Shaping a nanobody against a DUF6950 family protein

A glycine, the one residue with no side chain to shield its backbone, sits in a loop at the edge of this binding site. The target is a DUF6950 family protein from Alphaproteobacteria, possibly a single domain of it, and the binder is a nanobody of 114 residues. Every structure and outcome described here is a computed prediction, and none is a measurement.

Target sequence: MLSYGERVAIAQAAVNKYSGRPFEWGRADCVRLAAFVLREAGRPVSLTKAGAYSTATGALRALKRAGFSTLPEAVSAHGLVEIAPAAAWPGDLMLLPQEGEGTWGGALVVRLTNGRALGFIDGVGAILQPSALVTAWRLG

Starting nanobody: QVQLQESGGGLVQAGGSLRLSCAASGSLLSFDYVGWYRQAPGKQREFVAISNKEGTDSAGSVKGRFTISRDNAKNTVYLQMNSLEPEDTAVYYCNVNRDVDRYWGQGTQVTVSA

Modelled complex:
Amino acid sequence: MLSYGERVAIAQAAVNKYSGRPFEWGRADCVRLAAFVLREAGRPVSLTKAGAYSTATGALRALKRAGFSTLPEAVSAHGLVEIAPAAAWPGDLMLLPQEGEGTWGGALVVRLTNGRALGFIDGVGAILQPSALVTAWRLG
Amino acid sequence: QVQLQESGGGLVQAGGSLRLSCAASGSLLSFDYVGWYRQAPGKQREFVAISNKEGTDSAGSVKGRFTISRDNAKNTVYLQMNSLEPEDTAVYYCNVNRDVDRYWGQGTQVTVSA
């Protein structure tokens, strides 16, 4: 069980690592952000089955190689309990609605304090105030 | 409210150089990061370069040719563009970010002729 202070520290570590960081498939994307947060919470995460990728198409192939059709499916398969977005605490993963015609199921972001989130916007990691959330998962 | 004013754009021949400037109305040290983006006709705005607490970085398409820098005393961000190519033709935008607030300039046109 993570304390509130531990959750805030994990969320801050994610901000420190990803805010202002340019997006890069397979090196700095929403999957890597989520994996970082999970590892900071002491959860084992291996991306070896997904393999390397450097494009959007490659990322979709990597998701399928790992056994999943969408990002929400992959998150739930890692044993995280799905929760209502309003119940999210700092450090919890959340899903923004899918923009455009993509097949990802949405974009993963990390809950921060004061209703904020950390995610990739316009090709760079940034803090945002989400206007809509599809779902969330309890970090631990 | 933060105001950003880009300058330094213009027409240049391929292989040439330009330096863009962006004057900010507030302290650059108050932002989480400062950066440059560009938008060519009919394309989406794309990342060009960023200056954050870990240093600087640039998009792969301009790496080695474009360098972001800043003068905190003058509250000004720069983009040095060398070895310009026609595909670099775009409107270039200065961008700063503080928490949930994102600020953009009005842009400066860069045109690279063959």

Numbering runs sequentially along each chain and follows no antibody scheme. The glycine is target Gly20, in a loop with Ser19, Arg21 and Pro22. The rest of the site consists of strand residues Arg116, Ile121 and Val124 through Leu128, with Asp122 and Gln129 in loops.

In the starting model, binder Tyr33, Phe47, Ile50, Asn52 and Asp57 cover the patch formed by target Gly20, Pro22 and Val124. Framework Tyr37 hydrogen-bonds to the backbone of target Asp122, while CDR3 brings Asp99, Val100 and Arg102 against the strands and their adjoining loops. Each mutant is made from the running best and compared with it.

Mutant 1. Tyr33Met comes out far behind in the prediction. The CDR1 tyrosine rests against target Gly20 and Val124, whereas the methionine version has no reliable placement on the target. A flat, rigid ring may cover this surface in a way that a flexible chain cannot.

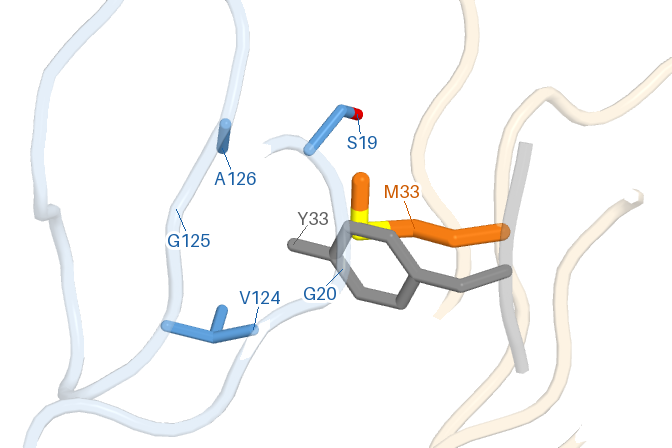
Tyr33Met near target Gly20 and Val124, with the old side chain in gray, the new one in orange and target residues in blue. Dashes in these pictures mark polar contacts in a single prediction; the discussion ignores those that don't recur across predictions.

Mutant 2. Lys53His/Asp57Ser/Val100Leu also falls far behind in the prediction, and its docking is uncertain. In CDR2, Lys53 has no stable target contact and Asp57 lies against target Pro22. In CDR3, Val100 nestles among target Arg116, Ile127, Leu128 and Gln129. A longer leucine might crowd that spot, but the effects of the three mutations cannot be separated.

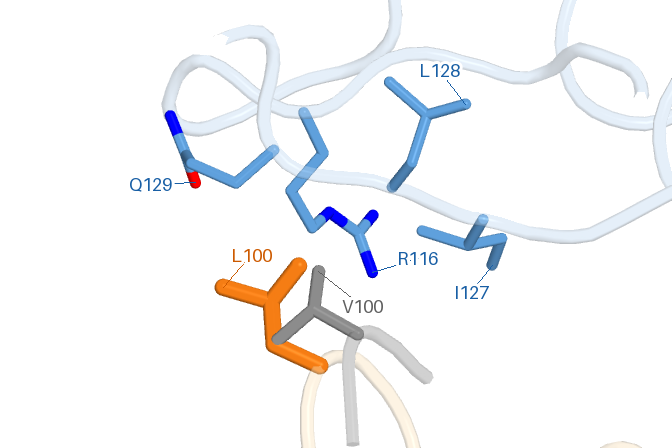
Val100Leu beside target Arg116, Ile127, Leu128 and Gln129.

Mutant 3. Lys53Ser alone puts the design far behind in the prediction. The complex is no longer modelled with confidence, although the lysine makes no lasting contact with the target. The contacts do not explain this result, which cautions against treating a noncontacting loop residue as free to change.

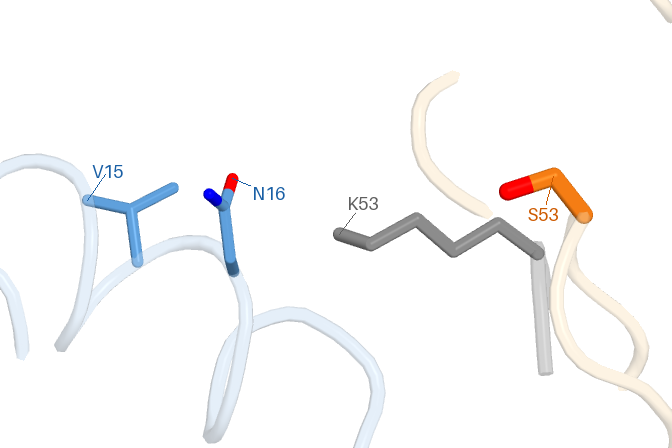
Lys53Ser laid onto the earlier pose, with target Val15 and Asn16.

Mutant 4. With Ile50Val/Asp99Leu/Arg102Ala, the design comes out far behind in the prediction. Binder Ile50 touches target Gly20, Pro22 and Val124, and valine shortens it. Binder Asp99 forms a salt bridge with target Arg116, as binder Arg102 does with target Asp122, and neither uncharged replacement can do so. No dependable pose remains, and any of these changes could be responsible.

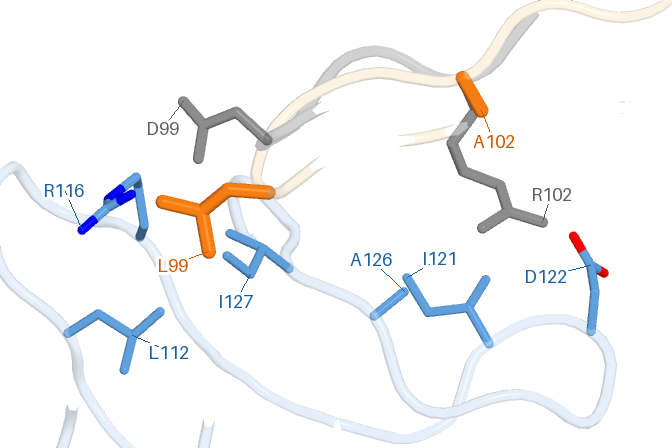
Asp99Leu/Arg102Ala laid onto the earlier pose, near target Arg116 and Asp122.

Mutant 5. Asn52Arg/Glu54Asp/Ser58Tyr, all in CDR2, comes out ahead in the prediction. Arg52 keeps the asparagine's hydrogen bond to the backbone of target Gly20 and also lies along Gly20 and Arg21, despite bringing like charges close. Where Glu54 only grazes target Asn16, Asp54 forms a salt bridge with target Arg21, which may offset that repulsion. Position 58 has no regular contact before or after, and binder Ile50 loses touch with target Pro22 and Val124. The gain belongs to the set, and all three mutations are carried into the new running best.

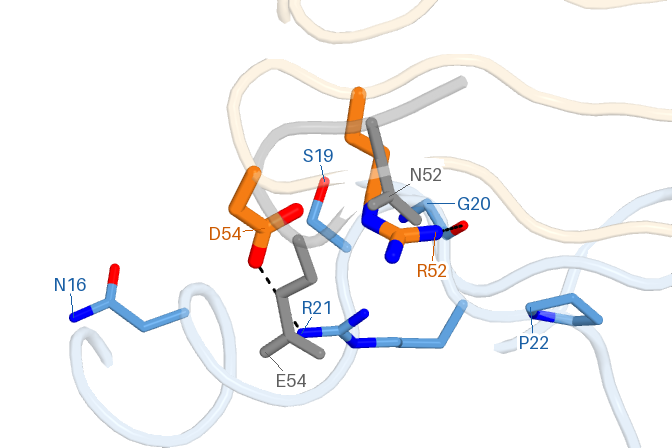
Asn52Arg/Glu54Asp beside target Asn16, Gly20 and Arg21.

Mutant 6. Ile50Thr/Asp57Gln/Arg102Phe lands far behind in the prediction. In the running best, Ile50 touches target Gly20, Asp57 meets Pro22 and pairs with Arg21, and Arg102 pairs with Asp122. The mutant makes position 50 more polar and removes the charges at 57 and 102. Lost charge pairing is a plausible cause, but the model offers no trustworthy arrangement to inspect.

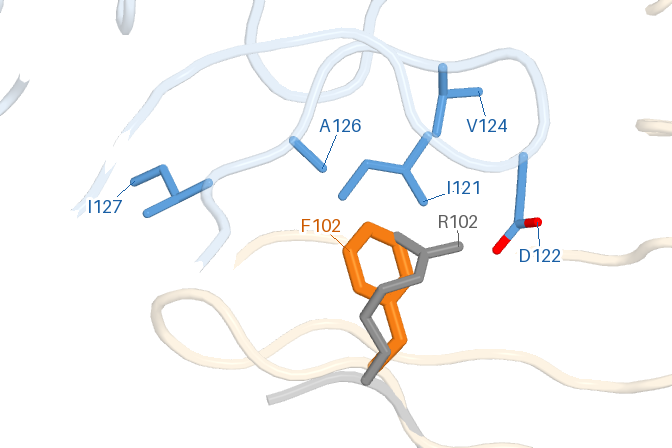
Arg102Phe laid onto the earlier pose, near target Ile121 and Asp122.

Mutant 7. Arg52Ser/Asp54Glu/Asp57Ser comes out well behind in the prediction, a large drop that leaves the pose unresolved. Serine at 52 is much shorter than the arginine that reaches target Gly20. Binder Asp54 and Asp57 each pair with target Arg21, and the mutant lengthens the first and neutralizes the second. Together, the changes probably disturb how CDR2 fits this loop.

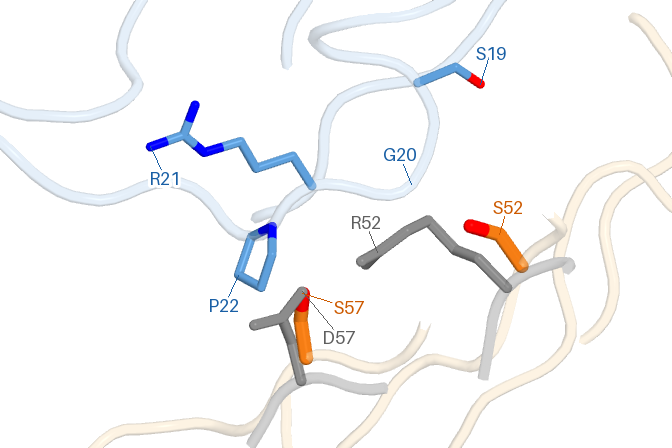
Arg52Ser/Asp57Ser near target Gly20, Arg21 and Pro22.

Mutant 8. Ile50Leu/Arg52Ile/Arg102Leu comes out about level in the prediction. Leu50 keeps contact with target Gly20 and adds Arg21. Ile52 loses the hydrogen bond to Gly20 and merely brushes target Val15, Ser19 and Arg21, while Leu102 trades the Asp122 salt bridge for nonpolar contact with target Ile121.

The framework contacts shift as well. Binder Tyr37 leaves target Asp122 to bond with the Gly20 backbone and touch Val124, binder Arg45 takes over bonding to the Asp122 backbone, and binder Tyr33 loses Val124. This rearrangement seems to compensate for the missing arginines. The running best is unchanged.

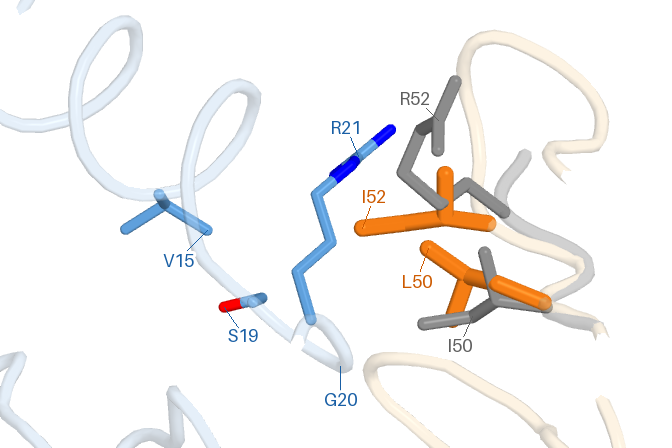
Arg52Ile/Ile50Leu near target Ser19, Gly20 and Arg21, with the old binder laid onto the new pose.

Mutant 9. Asp99Lys sends the design far behind in the prediction. The aspartate's salt bridge to target Arg116 cannot survive the charge reversal, and no convincing complex emerges. Since this is the only mutation, it supports an acidic residue here, though it cannot distinguish lost attraction from added repulsion.

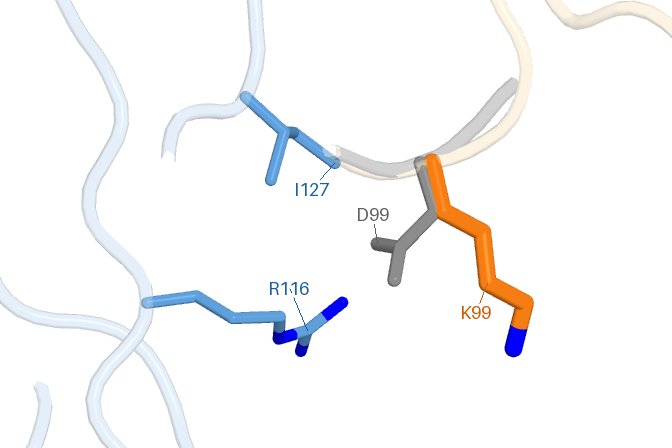
Asp99Lys laid onto the earlier pose, beside target Arg116 and Ile127.

Mutant 10. For Tyr33Arg/Asp99Ser/Arg102Tyr, the prediction is again far behind the running best. A charged chain replaces the ring over target Gly20 and Val124, and CDR3 gives up the charges that pair with target Arg116 and Asp122. Each change is chemically suspect, and with the binder's placement in doubt, none can be singled out.

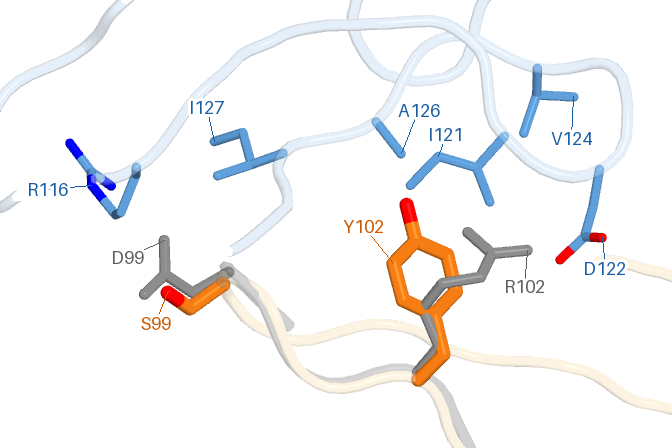
Arg102Tyr/Asp99Ser laid onto the earlier pose, near target Arg116 and Asp122.

Mutant 11. Tyr33Phe comes out far ahead in the prediction. Without its hydroxyl, the ring keeps target Gly20 and Val124 and also reaches Ser19 and Ala126. Binder Ile50 regains Val124, while binder Phe47 lets it go. The likely explanation is that a wholly nonpolar ring settles more closely onto these small residues, with no hydroxyl to accommodate. Phe33 is carried forward in the new running best, where binder Arg52, Asp54 and Asp57 no longer engage target Arg21 steadily.

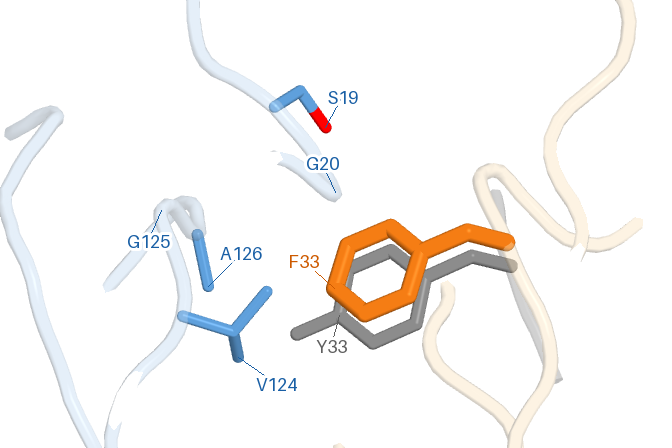
Tyr33Phe against target Ser19, Gly20, Val124 and Ala126.

Mutant 12. Arg52Tyr falls far behind in the prediction. The tyrosine still touches target Gly20 but lacks the arginine's hydrogen bond to its backbone. That bond appears to matter in this pose. Ile52 manages without it in mutant 8, but there other mutations accompany it and binder Tyr37 supplies a bond to Gly20.

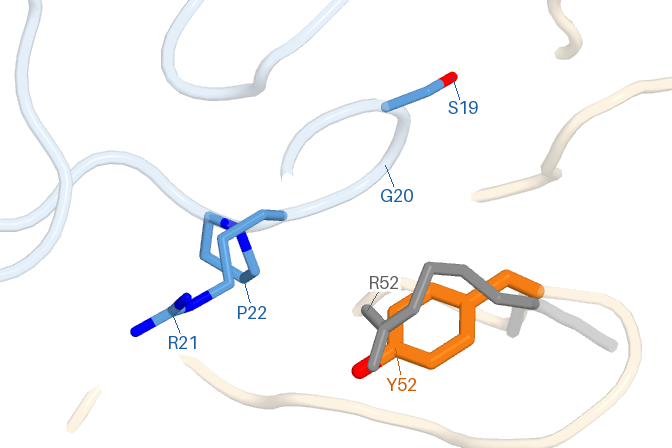
Arg52Tyr beside target Ser19, Gly20, Arg21 and Pro22.

Mutant 13. Asp32Tyr/Arg52Gly/Arg102Lys comes out far behind in the prediction, with no settled binding mode. CDR1 Asp32 only skims target Ser19, and tyrosine adds bulk there. Glycine removes the side chain that meets target Gly20. Lysine retains the charge of Arg102, which lies against target Ile121 and pairs with Asp122, but lacks its broad, flat tip. Whether lysine alone would serve remains untested.

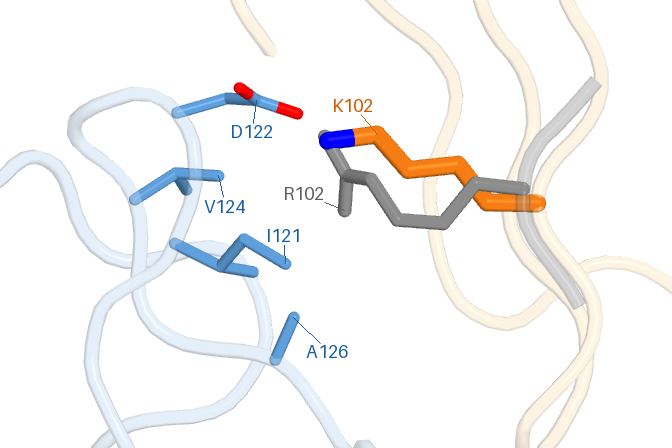
Arg102Lys laid onto the earlier pose, near target Ile121 and Asp122.

Mutant 14. Asp32Pro/Arg52Gln/Asp99Ser likewise leaves the design far behind in the prediction, without a credible docked structure. Proline constrains the CDR1 backbone near target Ser19, glutamine shortens the side chain at target Gly20, and serine cannot form a salt bridge with target Arg116. The result fits a need for Asp99 without isolating it.

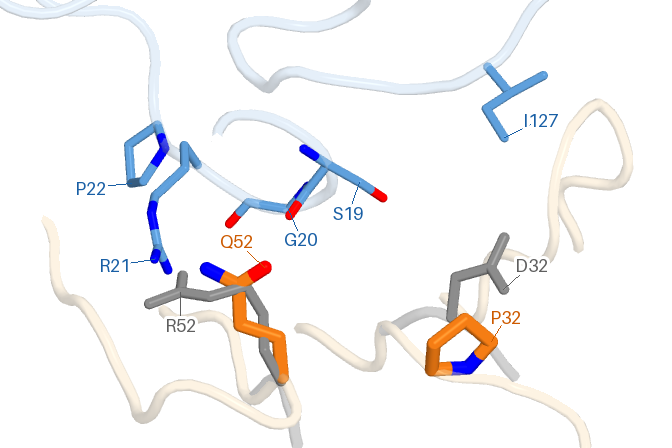
Arg52Gln/Asp32Pro laid onto the earlier pose, near target Ser19 and Gly20.

Mutant 15. Phe33Leu/Asp54Ser/Arg102His ends up far behind in the prediction. Leu33 retains target Gly20 but loses Ser19, Val124 and Ala126, and position 54 has no stable contact in either form. His102 bonds to the backbone of target Ile127 in place of the arginine's contacts with Ile121 and Asp122. Binder Phe47 regains target Val124, but Tyr37 loses its bond to the Asp122 backbone and Val100 loses Ile127. Reduced coverage at 33 and the missing salt bridge may both contribute.

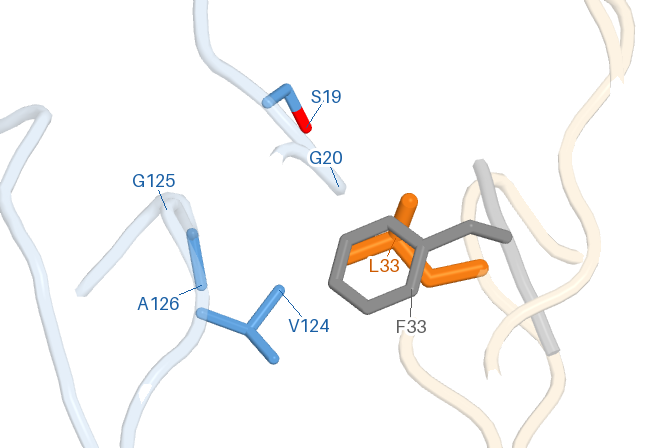
Phe33Leu near target Ser19, Gly20, Val124 and Ala126.

The best design overall is mutant 11, which carries Tyr33Phe/Asn52Arg/Glu54Asp/Ser58Tyr. It comes out far ahead of the start in the prediction, and its interface is modelled with confidence.

Final nanobody: QVQLQESGGGLVQAGGSLRLSCAASGSLLSFDFVGWYRQAPGKQREFVAISRKDGTDYAGSVKGRFTISRDNAKNTVYLQMNSLEPEDTAVYYCNVNRDVDRYWGQGTQVTVSA

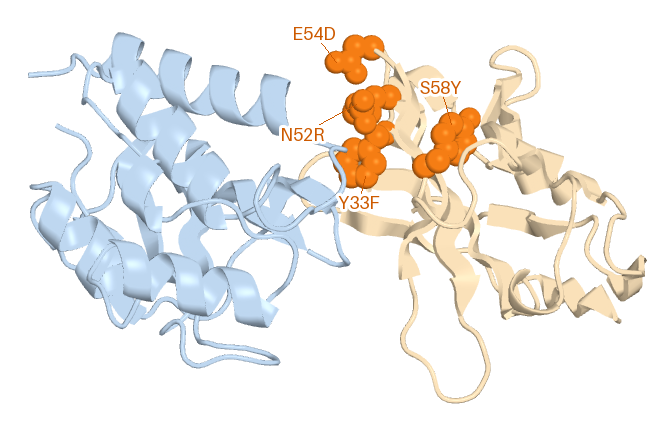
The whole final complex, with the target in pale blue, the binder in pale orange and the side chains that differ from the start as orange spheres.

The predictions favor a nonpolar aromatic ring at binder position 33, spanning target Ser19, Gly20, Val124 and Ala126. They favor a hydrogen-bond donor that reaches the Gly20 backbone, here Arg52, and an acid at 99 facing target Arg116. Arg102 complements target Ile121 and Asp122, although leucine is tolerated within a rearranged interface. The best model also keeps Val100 among target Arg116 and Ile127 through Gln129, Tyr37 at the Asp122 backbone, Ile50 on Val124, and Phe47 and Asp57 on Pro22. None of these supporting residues is tested alone, and the individual value of Asp54 and Tyr58 is unknown.

The clearest things to avoid, by these predictions, are methionine at 33, tyrosine at 52, a positive lysine at 99 and, for reasons the contacts leave open, serine in place of Lys53.